# Designing a minibinder for a Bacteroidota 2OG-Fe(II) oxygenase

The target is a 2OG-Fe(II) oxygenase from Bacteroidota, or possibly one domain of it.

Target sequence: MKCSEFINITPGQRFKIHRDGSYIRNEHEKKFYTFMVYLNDDFEGGETEFENLFTVAPKKGSAMVFYHPLRHEGKILISGKKYVLRTDVIYYNK

Starting binder: MKKFKVGKVEITVDDEKDRLIQVIHNYEDSGIPLVINIPDEVADEIDKIARKLPNGEELVIIR

The predicted pose of the binder on its target:
């Protein structure tokens, strides 16, 4: 899947700890990394936590590039709305 | 279509009907997430295009 997803979260919602899915894609597209960016920060909660590494606090413009198998979670949103763009990273080294 | 470069990350934003935001980087795998700060104006441009995507809101990931 090529793509970019607009993620719109409302209070009470979260992403349980998981790995992004790279095993459902064919091997011709090198989609081994995720790019995520917070598009706003006028909300409470909603941190992105990488298991046993660190937590990225929501701040508009904060972005992460990470390897698909890294376990991470989106913490529960307490108030406001959380907007994130998520997309796969494309390598052009053919 | 607009391109932005932030450190080693290049972001291409395309607002065609098929909406495409494409990120390219020269990132060596260290096992640790790369965290960068995107300028607000770039984040605003991304936001405008992202809202046109087939939406991940029905993709609200609860669970």
């Amino acid at each position: 899947m090529k793509c970019s997803e607009f993620i719109n979260i409302t209070p009470g919602q979260r992403f349980k700890i998981h790995r992004d899915g790279s095993y459902i894609r064919n091997e011709h597209e090198k989609k081994f990394y995720t790019f995520m960016v917070y598009l706003n920060d006028d909300f409470e909660g909603g941190e992105t936590e990488f298991e046993n590494l660190f937590t990225v606090a929501p701040k508009k413009g904060s972005a992460m590039v990470f390897y698909h198998p890294l376990r991470h979670e989106g913490k529960i949103l307490i108030s406001g709305k959380k907007y994130v763009l998520r997309t796969d990273v494309i390598y052009y080294n053919k | 279509m607009k391109k932005f470069k932030v450190g080693k990350v290049e972001i291409t934003v395309d607002d065609e009907k098929d909406r495409l935001i494409q990120v390219i980087h020269n990132y060596e795998d260290s096992g640790i997430p790369l965290v960068i700060n995107i300028p607000d104006e770039v984040a605003d441009e991304i936001d405008k295009i992202a809202r046109k995507l087939p939406n991940g809101e029905e993709l609200v990931i609860i669970r």

Every structure and outcome here is a computed prediction, not a laboratory measurement.

## The loop beside target G61

How does the binder edit I38F alter the interaction with the target? The predicted interaction is greatly diminished. Binder I38 sits in a loop, resting against target G61 and A63 and sharing a backbone hydrogen bond with G61. With phenylalanine there, no reliable bound arrangement emerges, perhaps because this design cannot settle around the larger ring. The starting design remains the running best, the base for each edit until a variant beats it.

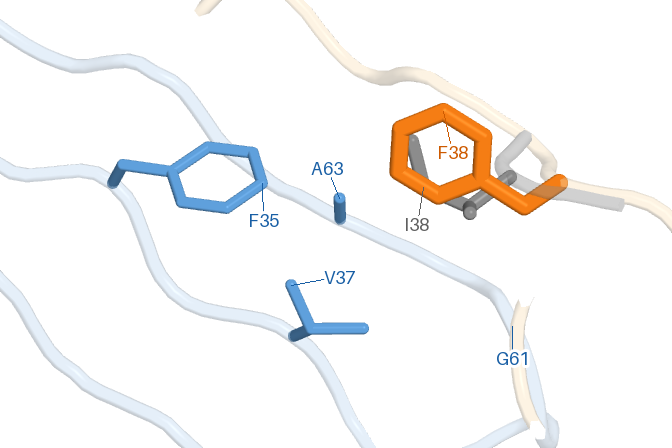
I38F is shown with the old side chain in gray, the new one in orange, and target F35, V37, G61 and A63 in blue. Here and below, any dashes link polar atoms that lie close in one sampled model; the text goes by what most predictions agree on, which may be fewer bonds.

Is binding stronger or weaker with I38E? Much weaker, by prediction. The isoleucine's fit against target G61 and A63 gives way to an uncertain placement of the binder. Burying a charge against such a nonpolar patch is probably costly.

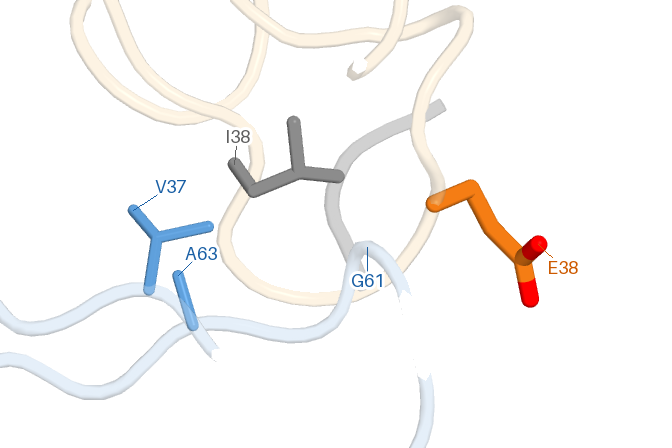
I38E is shown with target V37, G61 and A63.

## The binder's strands and a connecting loop

Would the I24Y variant outcompete the running best? Plausibly not; they are predicted to be evenly matched. On the binder's third strand, I24 only grazes target V89, while tyrosine lies against target I90 and Y92 and the binder shifts position. The new contacts bring no net gain, so I24 stays.

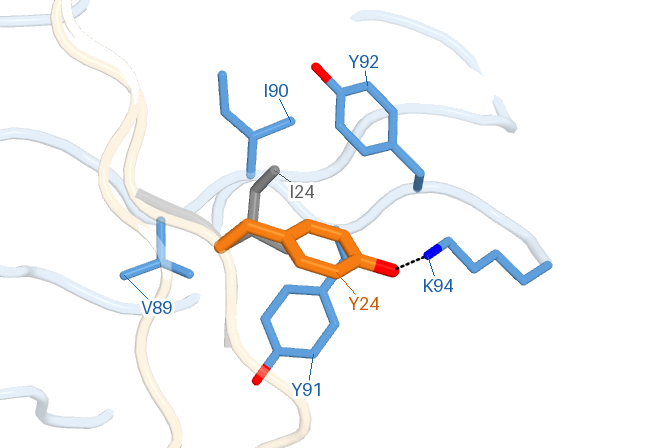
I24Y appears with target V89, I90, Y91 and Y92.

What does I61V do to the interaction? It leaves the modelled interaction essentially unaltered. Neither residue keeps a lasting hold on the target from this spot on the binder's fifth strand, which may be why trimming one carbon matters little.

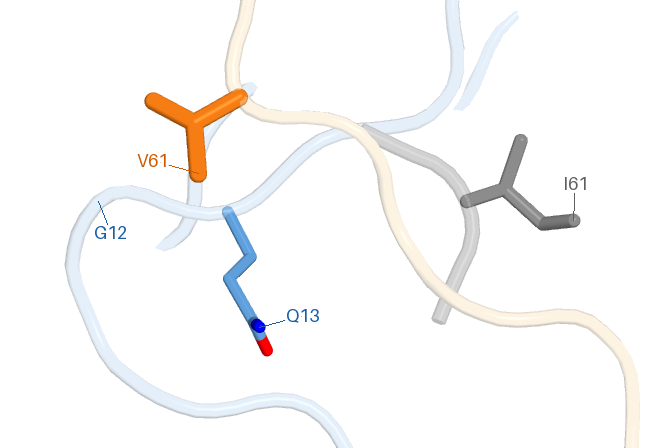
I61V appears with target G12 and Q13, with the old binder overlaid on the new pose.

Does E57Y make binding stronger or weaker? Far weaker, in the prediction. Binder E57, also on the fifth strand, has no regular partner on the target, yet the tyrosine variant cannot be placed with confidence. The contacts do not explain the loss.

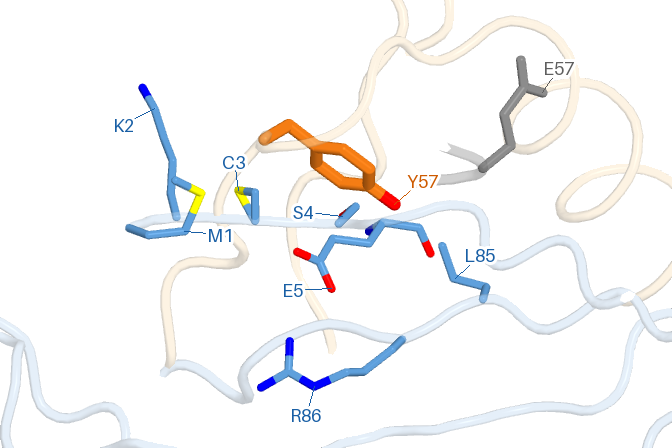
E57Y is overlaid on the earlier pose, near target K2, C3, S4 and L85.

Would L53P beat the running best for the target? No, it is predicted to lose badly. Binder L53 leans on target S4 from a loop, and with proline the complex has no clear arrangement. Proline restricts the backbone and lacks leucine's reach, either of which could unsettle the loop.

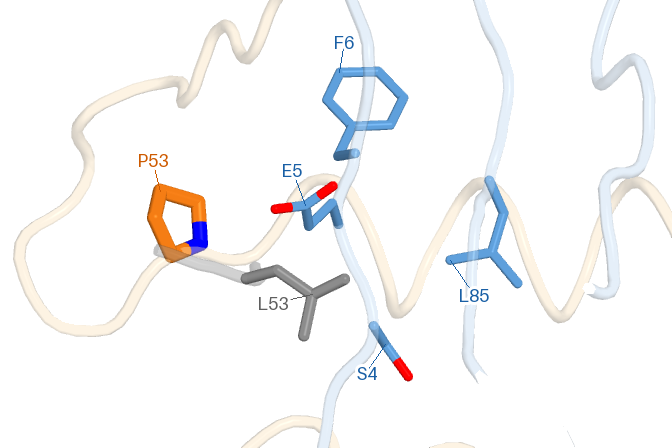
L53P is overlaid on the earlier pose, near target S4, E5, F6 and L85.

How does L20Q change the interaction? The computed interaction stays about the same. Binder L20, on the third strand, just brushes target S4, and the polar glutamine makes no lasting contact. That light touch seems dispensable.

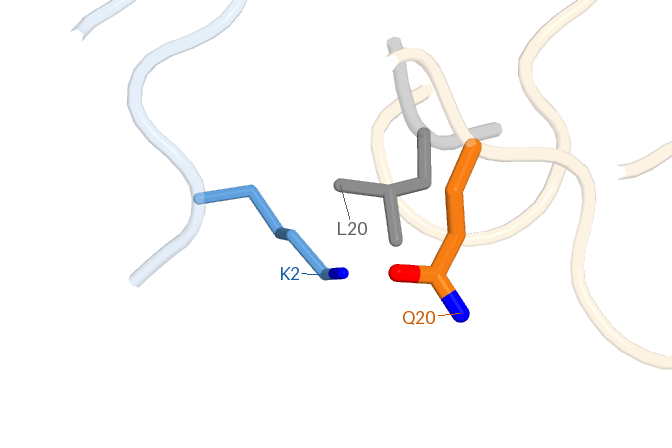
L20Q is shown with target K2.

Stronger or weaker: which describes I11L? Predicted binding is much weaker. On the binder's second strand, I11 hardly reaches target F35, yet leucine leaves the binding mode unresolved. So faint a contact explains little; isoleucine's branching near the backbone suits strands and may support the binder's own fold.

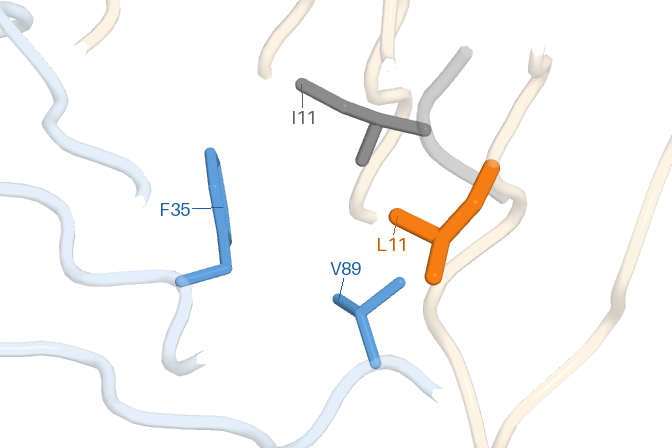
I11L is shown with target F35 and V89.

Could R19F outcompete the running best? Probably not; the two look level in the predictions. Binder R19, on the third strand, skims target K2, whereas phenylalanine settles against target L85. The hydrophobic pairing is chemically reasonable but earns no advantage, and it is not kept.

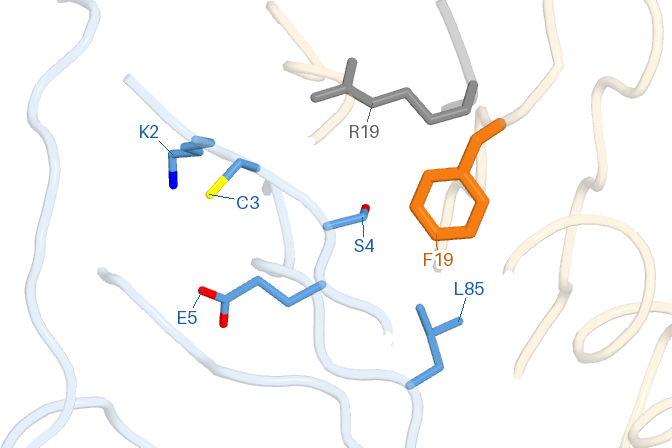
R19F appears with target K2, C3, S4, E5 and L85.

What effect does N37L have on the interaction? The modelled interaction is sharply diminished. Binder N37, on the fourth strand, lightly touches target G61 and S62, and the leucine variant finds no convincing fit. A polar side chain may suit this spot because it can hydrogen-bond to the serine, as leucine cannot.

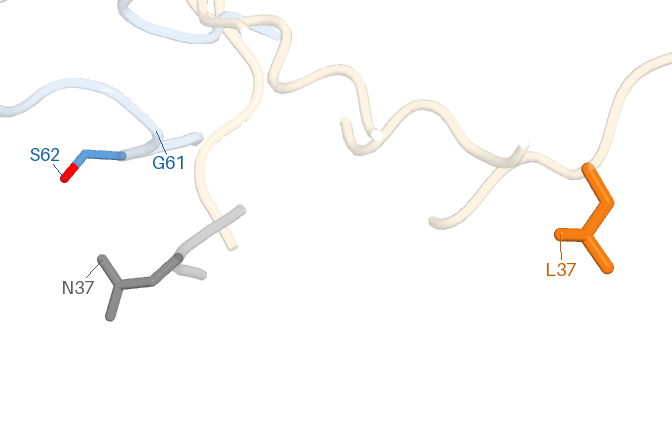
N37L is overlaid on the earlier pose, near target G61 and S62.

Is the H25Y variant a stronger or weaker binder? It is expected to be far weaker. Binder H25 rests on target V65 from the third strand, but with tyrosine the binder's position becomes uncertain. The longer side chain may crowd this part of the interface.

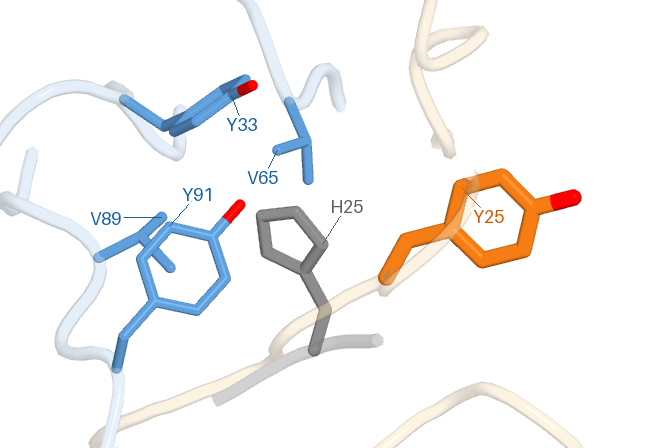
H25Y is overlaid on the earlier pose, near target Y33, V65, V89 and Y91.

Would R19Q win the target from the running best? Plausibly not; the prediction is roughly a tie. Glutamine gives up the arginine's faint touch on target K2. Elsewhere, binder H25 gains a hydrogen bond to target Y91, binder E57 pairs its backbone with target S4, and binder E58 meets target C3. Extra contacts need not make a better design, and R19 stays.

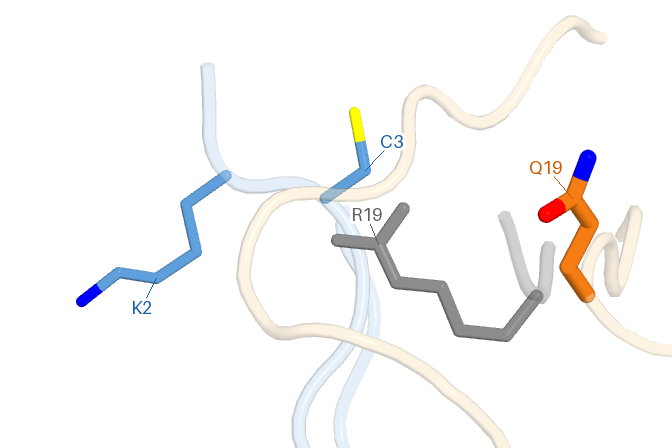
R19Q is shown with target K2 and C3.

## The helix and the pairing strand

How does D47I alter the interaction? The predicted interaction is greatly diminished. D47, on the binder's helix, lies against target L39, and the isoleucine variant has no dependable placement. A hydrophobic partner for leucine sounds attractive, but the aspartate's charge may matter more, with target K60 nearby.

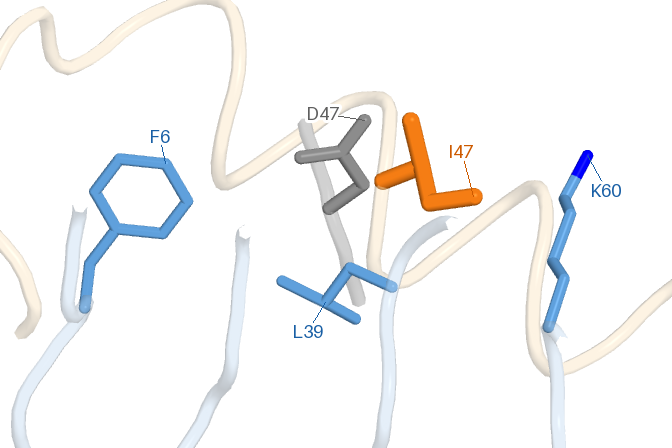
D47I appears with target F6, L39 and K60.

Does V35S strengthen or weaken binding? It weakens predicted binding severely. Binder V35 contacts target F54 from the fourth strand, whose backbone pairs with the target's, and with serine no clear complex emerges. A small polar residue probably sacrifices both hydrophobic contact and valine's preference for strands.

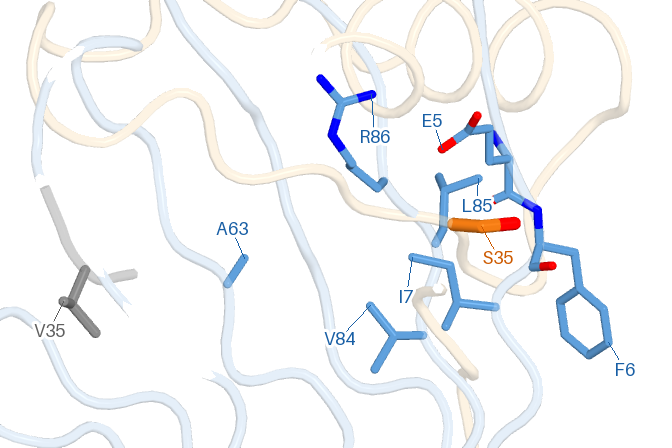
V35S is overlaid on the earlier pose, with target residues including F6, A63 and L85.

Would R51V outcompete the running best? No, it is expected to lose by a wide margin. From the binder's helix, R51 lies against target F6, while valine leaves the docking in doubt. Valine is likely too short to reach the ring as arginine does, and it is less at home in a helix.

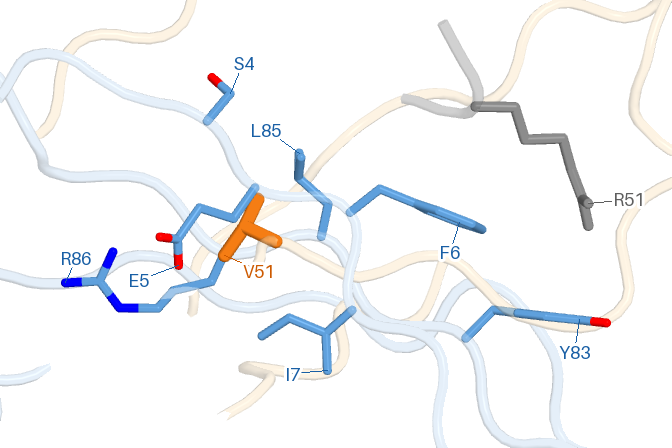
R51V is overlaid on the earlier pose, near target E5, F6, Y83 and L85.

## Across the face of the target's sheet

What does S30R do to the interaction? The predicted interaction is enhanced. Binder S30 sits in a loop with no lasting target contact, whereas arginine lies against target Y67 and hydrogen-bonds to it. Its length and flat, hydrogen-donating tip seem well suited to a tyrosine that serine cannot reach. The S30R variant becomes the running best.

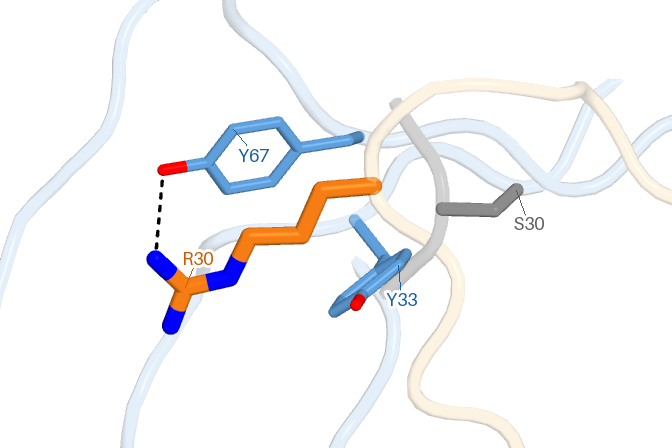
S30R appears with target Y33 and Y67, with the old binder overlaid on the new pose.

Is binding stronger or weaker when V23Q is added? Much weaker, by prediction. Binder V23, on the third strand, touches target F35 in the starting design but has no steady partner in the running best, and neither does glutamine. Binder Q22 and I24 lose their contacts with target F35 and V89, respectively, while binder I38 gains one with target V37 and binder E58 forms a salt bridge with target K31. The valine may act indirectly, holding its strand in place, and it stays.

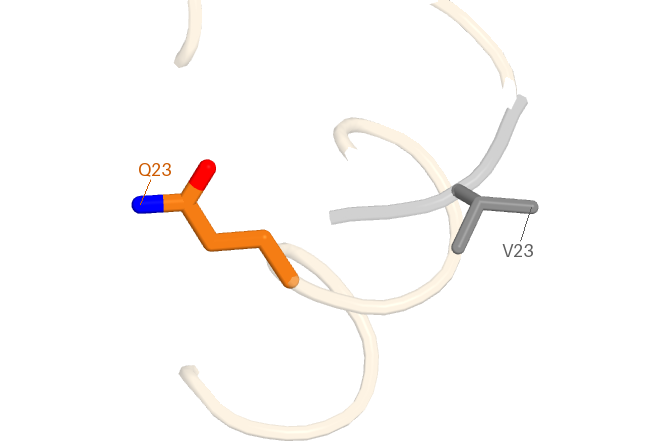
V23Q appears with the old binder overlaid on the new pose and no target residue close enough to draw.

Would E58I outcompete the running best? Yes, the prediction suggests it would. Binder E58, on the fifth strand, has no stable contact, while isoleucine nestles against target L85 and makes a backbone hydrogen bond to target S4. Binder L53 also picks up target S4 and E5, and binder V60 meets target F35, though binder I24 lets go of target V89. A hydrophobic, strand-favoring residue plausibly helps seat this whole stretch. E58I is carried forward with S30R.

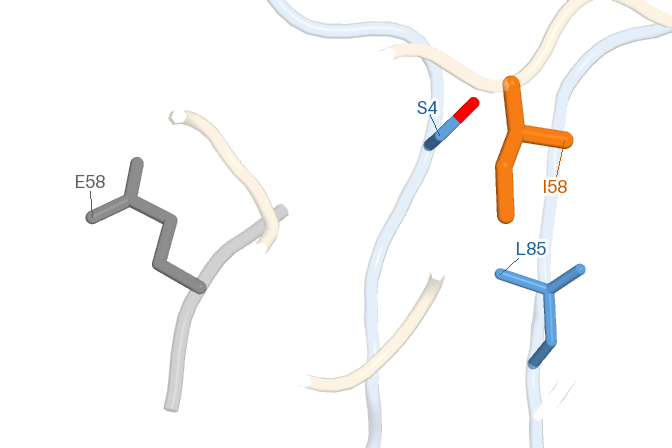
E58I appears with target S4 and L85, with the old binder overlaid on the new pose.

How does I38F alter the interaction in this background? The modelled interaction is enhanced. Binder I38 here touches target F35, G61 and A63; phenylalanine keeps those contacts and the backbone bond to G61, and also reaches target V37. Binder I36 loses its packing against target A63, as does binder D40 against target K60. I38F joins the running best, although the same edit fares far worse in the starting design. Perhaps a better-anchored binder can seat the ring in this hydrophobic patch, but no trial separates the parts S30R and E58I play in that reversal.

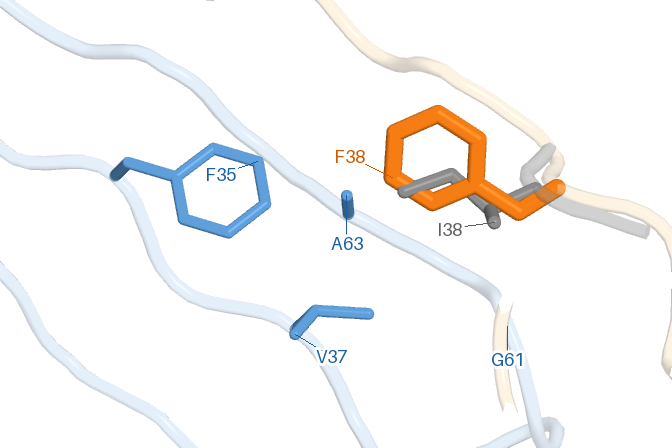
I38F is shown with target F35, V37, G61 and A63.

## The whole interface

The best design overall carries S30R, I38F and E58I. It ranks far above the start in predicted binding, and its interface is modelled with confidence.

Final binder: MKKFKVGKVEITVDDEKDRLIQVIHNYEDRGIPLVINFPDEVADEIDKIARKLPNGEILVIIR

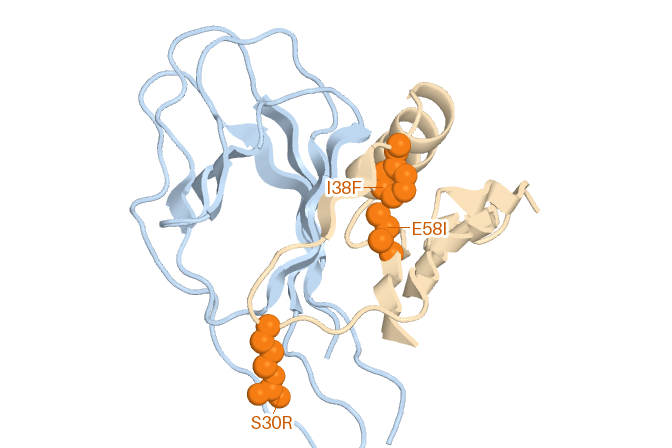
The final complex shows the target in pale blue and the binder in pale orange, with side chains that differ from the start as orange spheres.

The predictions favor a binder that pairs backbones with the target and covers the hydrophobic surface nearby. Binder L34, I36 and F38 hydrogen-bond to the backbone of target V65, A63 and G61, while binder V60 and I62 pair with the stretch around target I90 and Y92. Nonpolar side chains fill in around them: binder P33 and V35 against target F54, and binder I46 and I58 against target L85. Binder position 38 does best as a hydrophobic residue, with phenylalanine favored only in the design that already has R30 and I58.

Around that core, the predictions favor well-placed polar and charged residues. Binder R30 and R51 reach target Y67 and F6, binder N37 hydrogen-bonds to target S62, binder D44 forms a salt bridge with target K60, and binder D47 lies against target L39.

In the backgrounds tried, the predictions argue against making the binder's V23, V35 or I38 polar, and against swapping its N37, D47 or R51 for branched hydrophobic residues. They also disfavor proline at binder position 53, tyrosine at 25 or 57, and leucine at 11, so a residue with little target contact is not necessarily free to change.